User: What is the target, and where is the site?

Model: It is subunit alpha of an archaeal acetate--CoA ligase [ADP-forming] II, possibly just one domain. The site spans exposed strands, adjoining loops and a short helical stretch, with a hydrophobic middle and charged edges.

User: Here is the target: MNVAVIGASADRKKYGNKAVRAWIAAGHSVYPVNPKENEIEGIRCYKSISEIPVNVDVATLYLPPSAAVLALDQIAEKKVGLVYVNPGVESPELSAKGKTLKLRLINACSILAAGQDPEKL

And the starting 64-residue minibinder: MSLLEEAKKELEEALKKAKNKSEGMREFGLIFEKYWKKFQEAGKSEEFADLFMEYTEKLYDEVQ

Co-folded model of the target and the binder:
């Protein structure tokens, strides 16, 4: 699958980095998104999901709640199949906007959804 | 059995066997990966994504 990690991090201690590594280890094509980074874990990092040159099957959010709400517009425009909302990203505003945009938001750890153990990353 | 019925059966069995939310979610993610391309090729990816959301909610509501 083509997997976008939105709010990816170059800091290997952060879950936004662990998620990039987890989805790679699970054998997926990973597209990190962070406007402040050119590369993460040796992979090109995109400034926005809109710049990813392929269809995105799964997006996973590692953003503060307010930033995540703003990101949903581009996610909806990209016609992403499924969106993981990781712990700490959830908000009532995010859920309401997701419903308005008819997005499939799942409140779950995407590292687990990749079949990986977050404690071993 | 239809593709959707097959996927639902696997999700149901994984839900029943889940010892906790973390193990259940990991198994669900593997099931999603197993079926996603098949449902895309069948033109039924939205139905599968809706089914997957339903079972993820069940996991978080019913499993400790």

How do they meet?

Model: The binder's helix 2 runs from target L112 and A113 past M1 and L82 to D57. Its helix 3 covers target Y84, R104, I106 and A108. Nothing here has been made or tested, so all structures and binding effects are computed. Each variant is compared with the parent sequence, the best design so far.

User: What's the binding verdict on M25R+E46Q+V63I?

Model: Unfavorable: predicted binding is far weaker, so the parent stays. No reliable pose emerges. In the parent, binder M25 in helix 2 rests on target A108, L112 and A113, a nonpolar patch that probably suits arginine badly. Binder E46 in helix 3 lies against target R104, where glutamine removes a complementary charge. Loop residue V63 has no stable contact.

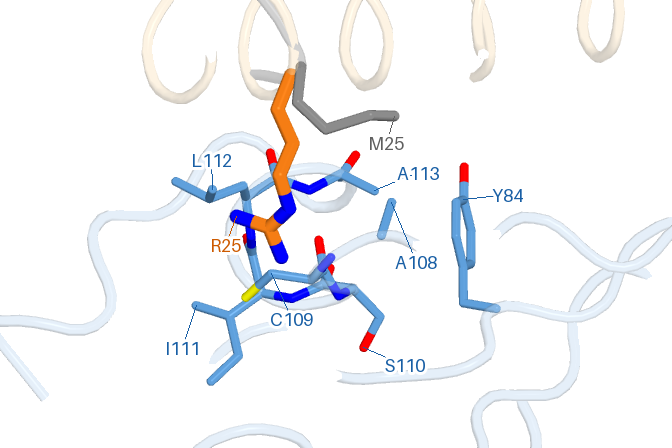
M25R overlaid on the parent pose near target A108, L112 and A113, with the old side chain gray, the new one orange and target residues blue. Throughout, dashed lines are the polar contacts of just the one model drawn; some don't hold up in repeat predictions, and the text doesn't count them.

User: Is binding preserved, improved or reduced following Y60N?

Model: Improved, by prediction, and this becomes the parent sequence. The helix 3 tyrosine leans on target A108, whereas asparagine hydrogen-bonds to the backbone of target N107. Binder M25 also gains contact with target Y84. A small amide seems to suit this exposed backbone better than a bulky ring.

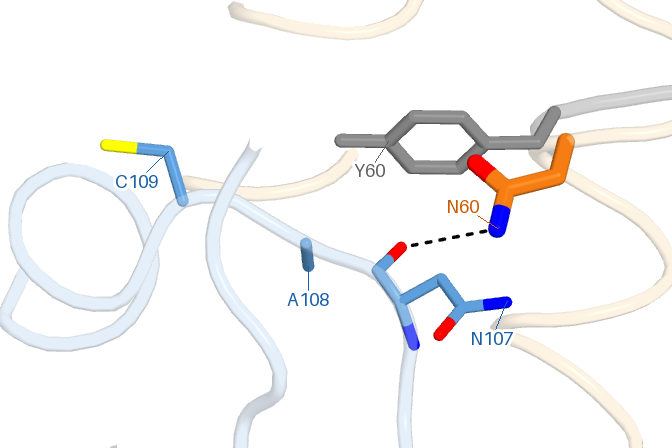
Y60N beside target N107, A108 and C109.

User: How does L4E+M25L+E33N look?

Model: Poor; modelled binding deteriorates sharply. Binder position 4, in helix 1, stays off the interface. L25 keeps target A108, L112 and A113 but loses Y84. In helix 2, N33 hydrogen-bonds to target H28 and the A114 backbone, where glutamate only rests on H28. Meanwhile binder F32 gains target W23, S22 leaves target L112, and W36 leaves target D57. Those losses may outweigh the new bonds.

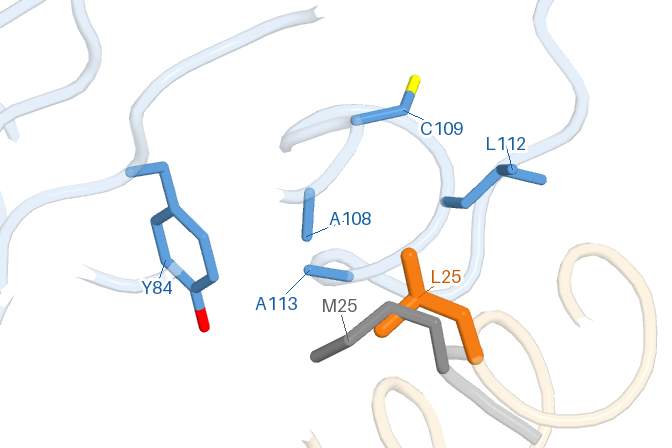
M25L with target Y84, A108, L112 and A113.

User: What's the verdict on L30I+A49I+D50S?

Model: Much weaker predicted binding, with no dependable pose. The parent's L30 in helix 2 touches target G115, while A49 and D50 in helix 3 meet target R104. Serine cannot replace D50's salt bridge, a plausible cost, though either isoleucine could contribute.

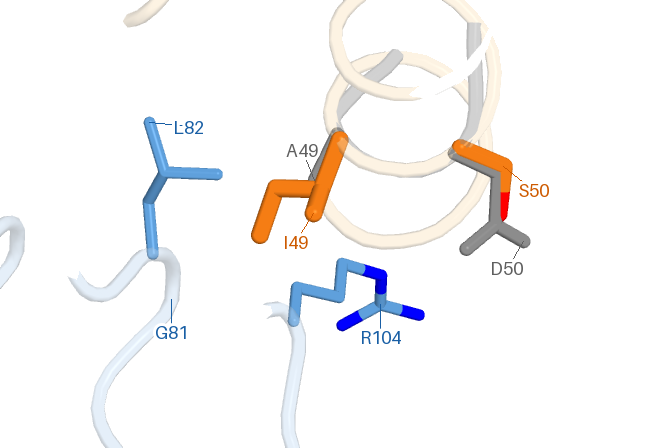
A49I and D50S overlaid on the parent pose near target G81, L82 and R104.

User: Does A49N+D50E+M53L preserve, improve or reduce binding?

Model: It is predicted to reduce it greatly, and the placement is uncertain. All three parent residues contact target R104, and M53 in helix 3 also covers target I106. Glutamate keeps the charge but lengthens the reach, and leucine adds a branch, so shape may matter here.

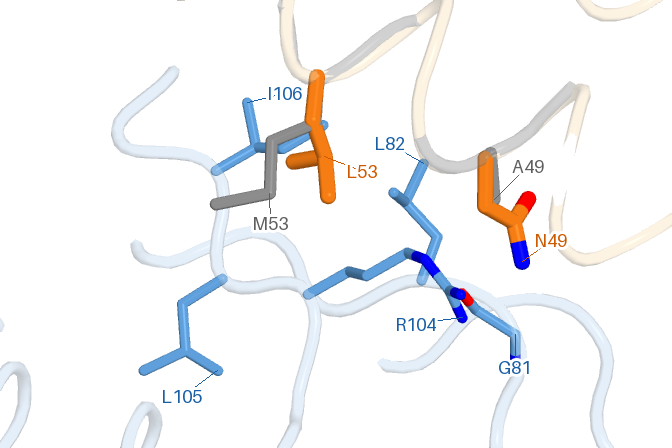
M53L and A49N overlaid on the parent pose near target L82, R104 and I106.

User: How does W36Y+A49I+M53I look?

Model: Poor; computed binding declines. Y36 in helix 2 keeps tryptophan's contact with target M1 and its hydrogen bond to D57, but loses G81. Both isoleucines add target L82 to their contacts, I49 also reaches G81, and binder E46 gains a salt bridge with target R104. Binder M25 loses target Y84. These mixed changes don't clearly explain the decline.

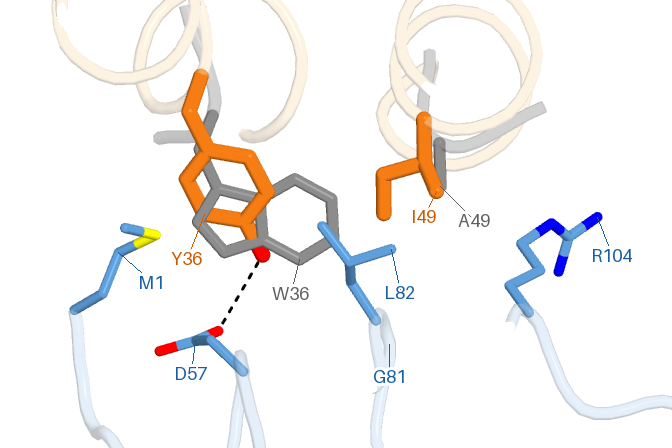
W36Y and A49I with target M1, D57, G81, L82 and R104.

User: What's the verdict on M25R+E33D+D50E?

Model: Unfavorable, with far weaker binding expected. Of methionine's target partners, R25 keeps only A108, giving up Y84, L112 and A113. D33 adds target M1 alongside H28, but E50 loses the salt bridge to target R104, and binder S22 leaves target L112. Retaining the negative charge at 50 is apparently not enough.

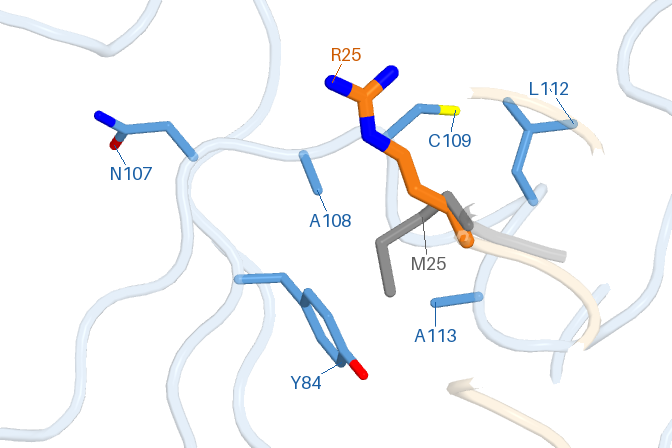
M25R with target Y84, A108, L112 and A113.

User: Is binding preserved, improved or reduced after S22A+R26E+F32M?

Model: Heavily reduced in the prediction, with no trustworthy pose. In the parent's helix 2, S22 touches target L112, R26 hydrogen-bonds to the target G115 backbone, and F32 sits on target M1 and L82. Glutamate cannot donate that bond, and methionine lacks the ring's broad surface; either could matter.

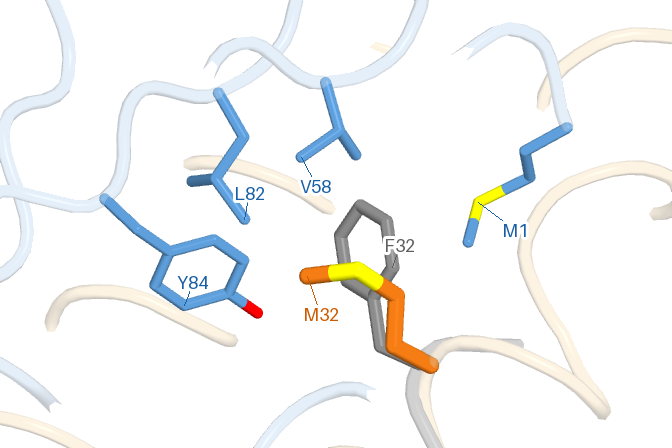
F32M overlaid on the parent pose near target M1, V58, L82 and Y84.

User: How does S22R+Q40K+F52Y look?

Model: Promising: predicted binding improves, making this the parent sequence. R22 keeps serine's contact with target L112. In helix 2, K40 turns a hydrogen bond with target D57 into a salt bridge. In helix 3, Y52 retains the ring's packing on target L82, Y84 and I106, and its hydroxyl adds a hydrogen bond to Y84. Both new bonds probably help, even as binder M25 loses target Y84 and A113.

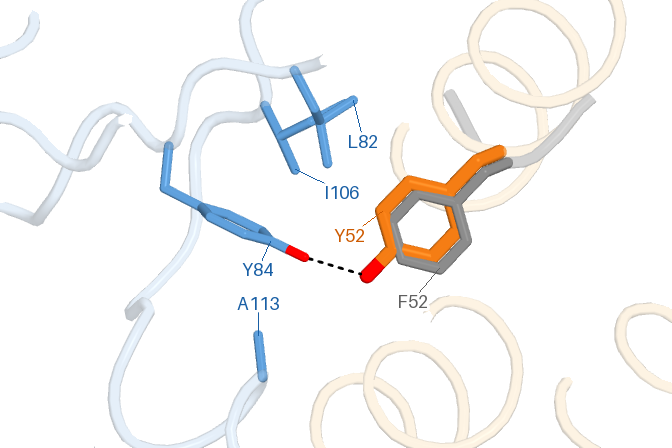
F52Y with target L82, Y84 and I106.

User: What's the verdict on Y52F+M53L+T56I?

Model: Far weaker binding is predicted. F52 loses target Y84 entirely. L53 only grazes target L105 and I106, where methionine covers R104 and I106. I56 in helix 3 meets target I106 as threonine does, but binder N60 loses its backbone bond. Binder R22 gains a salt bridge to target D117 and M25 regains target L112 and A113, apparently too little to offset the looser grip on the strands.

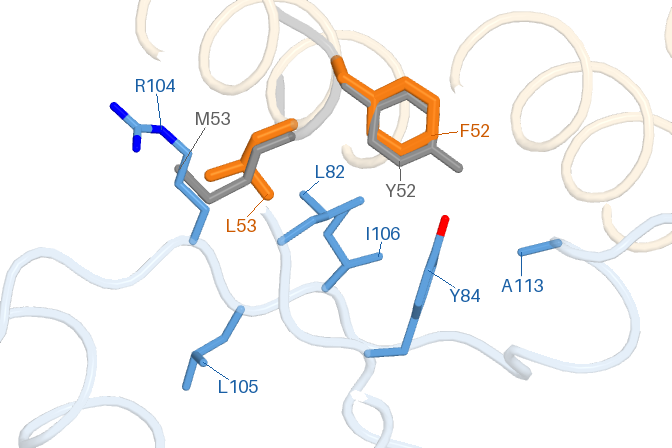
Y52F and M53L with target L82, Y84, R104 and I106.

User: Does M25Q+Y52W+N60K preserve, improve or reduce binding?

Model: It markedly reduces modelled binding, and no pose is convincing. Glutamine puts a polar group by target A108, tryptophan replaces the tyrosine bonded to target Y84, and lysine replaces the short amide bonded to target N107. Each could disturb the fit.

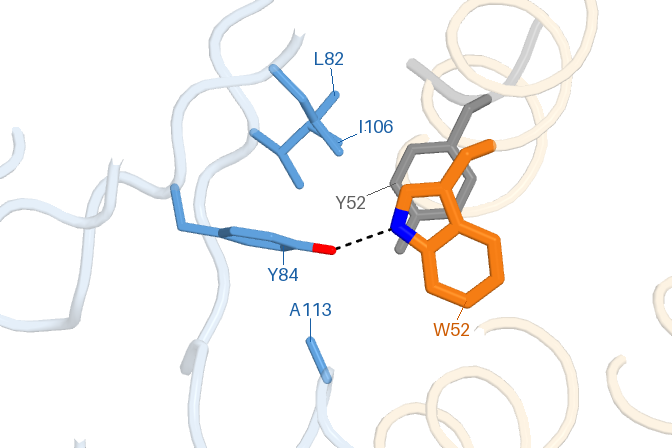
Y52W with target L82, Y84 and I106.

User: How does K40Q+A49D+T56W look?

Model: Poor; expected binding falls steeply, without a reliable pose. Q40 gives up the charge paired with target D57. D49 could complement target R104 but lies near hydrophobic L82, and tryptophan may crowd threonine's place on target I106.

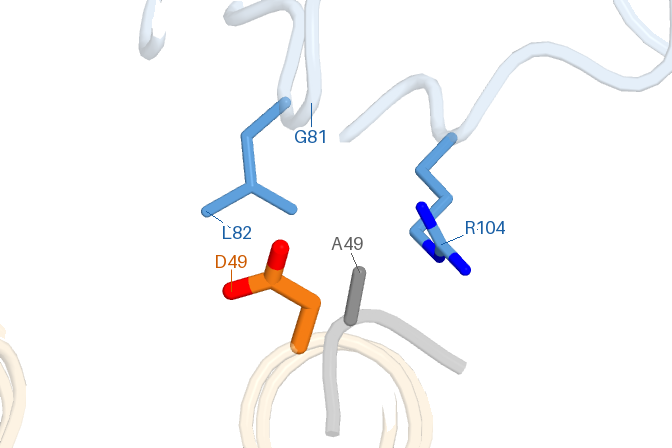
A49D with target G81, L82 and R104.

User: What's the verdict on E33A+W36F+M53I?

Model: Favorable: stronger predicted binding, and a new parent sequence. A33 gives up the hydrogen bond to target H28 and only brushes it and M1. F36 stays on target M1 and D57, losing G81 and the hydrogen bond. I53 adds target L82 to R104 and I106. Binder A49 eases off target R104, while binder R22 bridges to target D117, M25 gains target L112, and L30 gains target G115. Better hydrophobic seating may explain the gain, but M53I also appears in a weaker variant and cannot take sole credit.

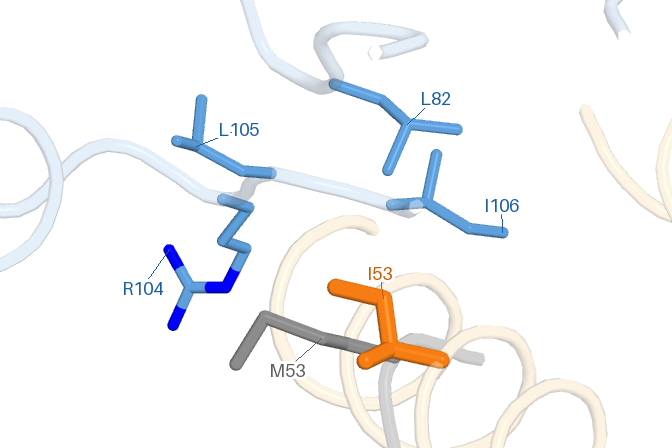
M53I with target L82, R104 and I106.

User: Is binding preserved, improved or reduced following R22V+G29Y+N60T?

Model: Greatly reduced, by prediction, with the pose unresolved. Valine cannot keep the salt bridge to target D117. Binder G29 in helix 2 skims target A113, so there may be no room for tyrosine. N60 now only grazes target N107, leaving threonine's effect unclear.

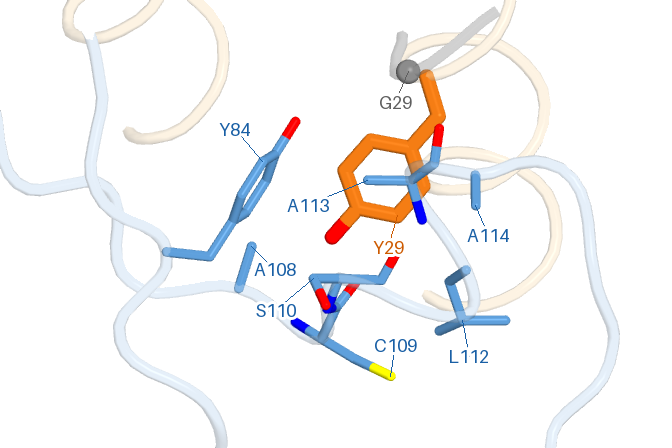
G29Y overlaid on the parent pose near target Y84, L112 and A113.

User: How does R22K+K40N+N60A look?

Model: Poor; computed binding is much weaker. The binder adopts a different pose in which none of the three residues holds a stable contact. The salt bridges to target D117 and D57 both vanish, suggesting that they help position helix 2.

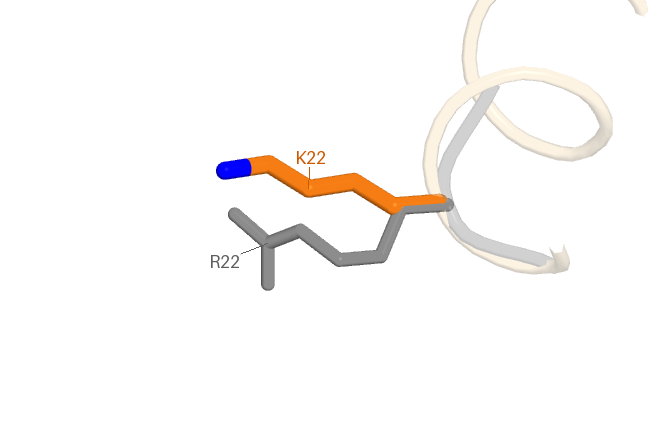
R22K with the parent laid onto the variant's pose, and no target residue close enough to draw.

User: What's the verdict on L30F+E46R+A49R?

Model: Far weaker predicted binding. F30 still touches target G115, but R46 loses glutamate's salt bridge to target R104, probably through repulsion. R49 trades light contact with target G81 and R104 for M1 and a salt bridge to D57. The pose shifts: binder F36 and F48 pick up contacts, while R22, M25 and R26 lose their links to target D117, L112 and the G115 backbone.

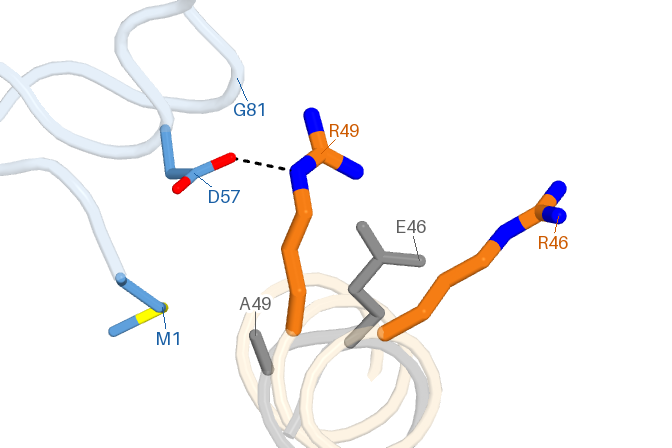
A49R and E46R near target M1, D57 and G81, with the parent laid onto the variant's pose.

User: Does K40H+A49G+I53K preserve, improve or reduce binding?

Model: The prediction is a large reduction, with no credible pose. Mostly neutral histidine is a poorer partner for target D57, and glycine may loosen helix 3. Lysine replaces the isoleucine on target L82 and I106 with a positive charge beside R104, which is probably costly.

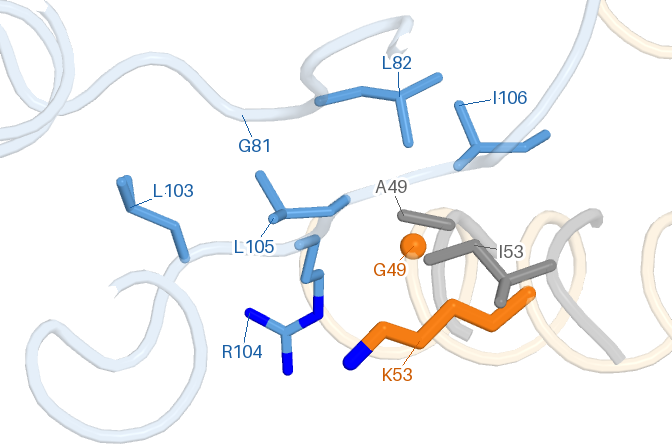
I53K and A49G overlaid on the parent pose near target L82, R104 and I106.

User: Which design is best overall?

Model: The one carrying S22R+E33A+W36F+Q40K+F52Y+M53I+Y60N. It is predicted to bind far better than the start, with a confidently modelled interface.

Its sequence is: MSLLEEAKKELEEALKKAKNKREGMREFGLIFAKYFKKFKEAGKSEEFADLYIEYTEKLNDEVQ

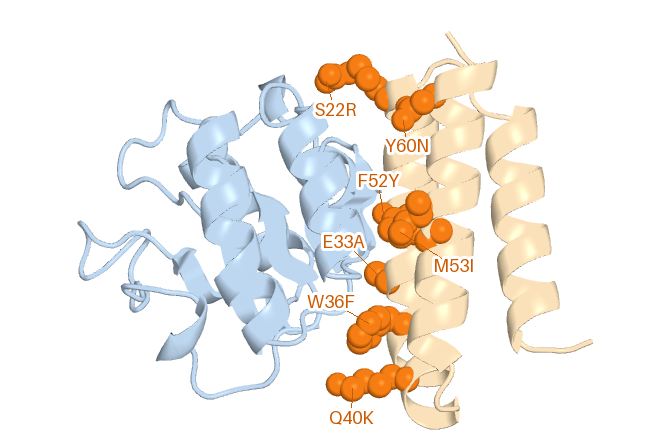
The whole final complex, with the target pale blue, the binder pale orange and side chains that differ from the start as orange spheres.

User: What does this target want from a binder?

Model: The predictions favor a hydrophobic center: binder F32 and F36 over target M1, Y52 and I53 over target L82 and I106, and M25 on target A108 and L112. Binder Y52 also offers a hydroxyl to target Y84, and compact T56 rests on target I106.

Around that center they favor complementary charges, with binder R22 facing target D117, K40 facing target D57, and E46 and D50 facing target R104. Binder R26 bonds to the target G115 backbone, and asparagine beats tyrosine at 60, the only mutation tried alone.

With the caution that other mutations come in groups, the predictions argue against polar residues at binder position 25, leucine or lysine at 53, bulk at 29, 49 or 56, positive charges near target R104, and disrupting the salt bridges at the edges.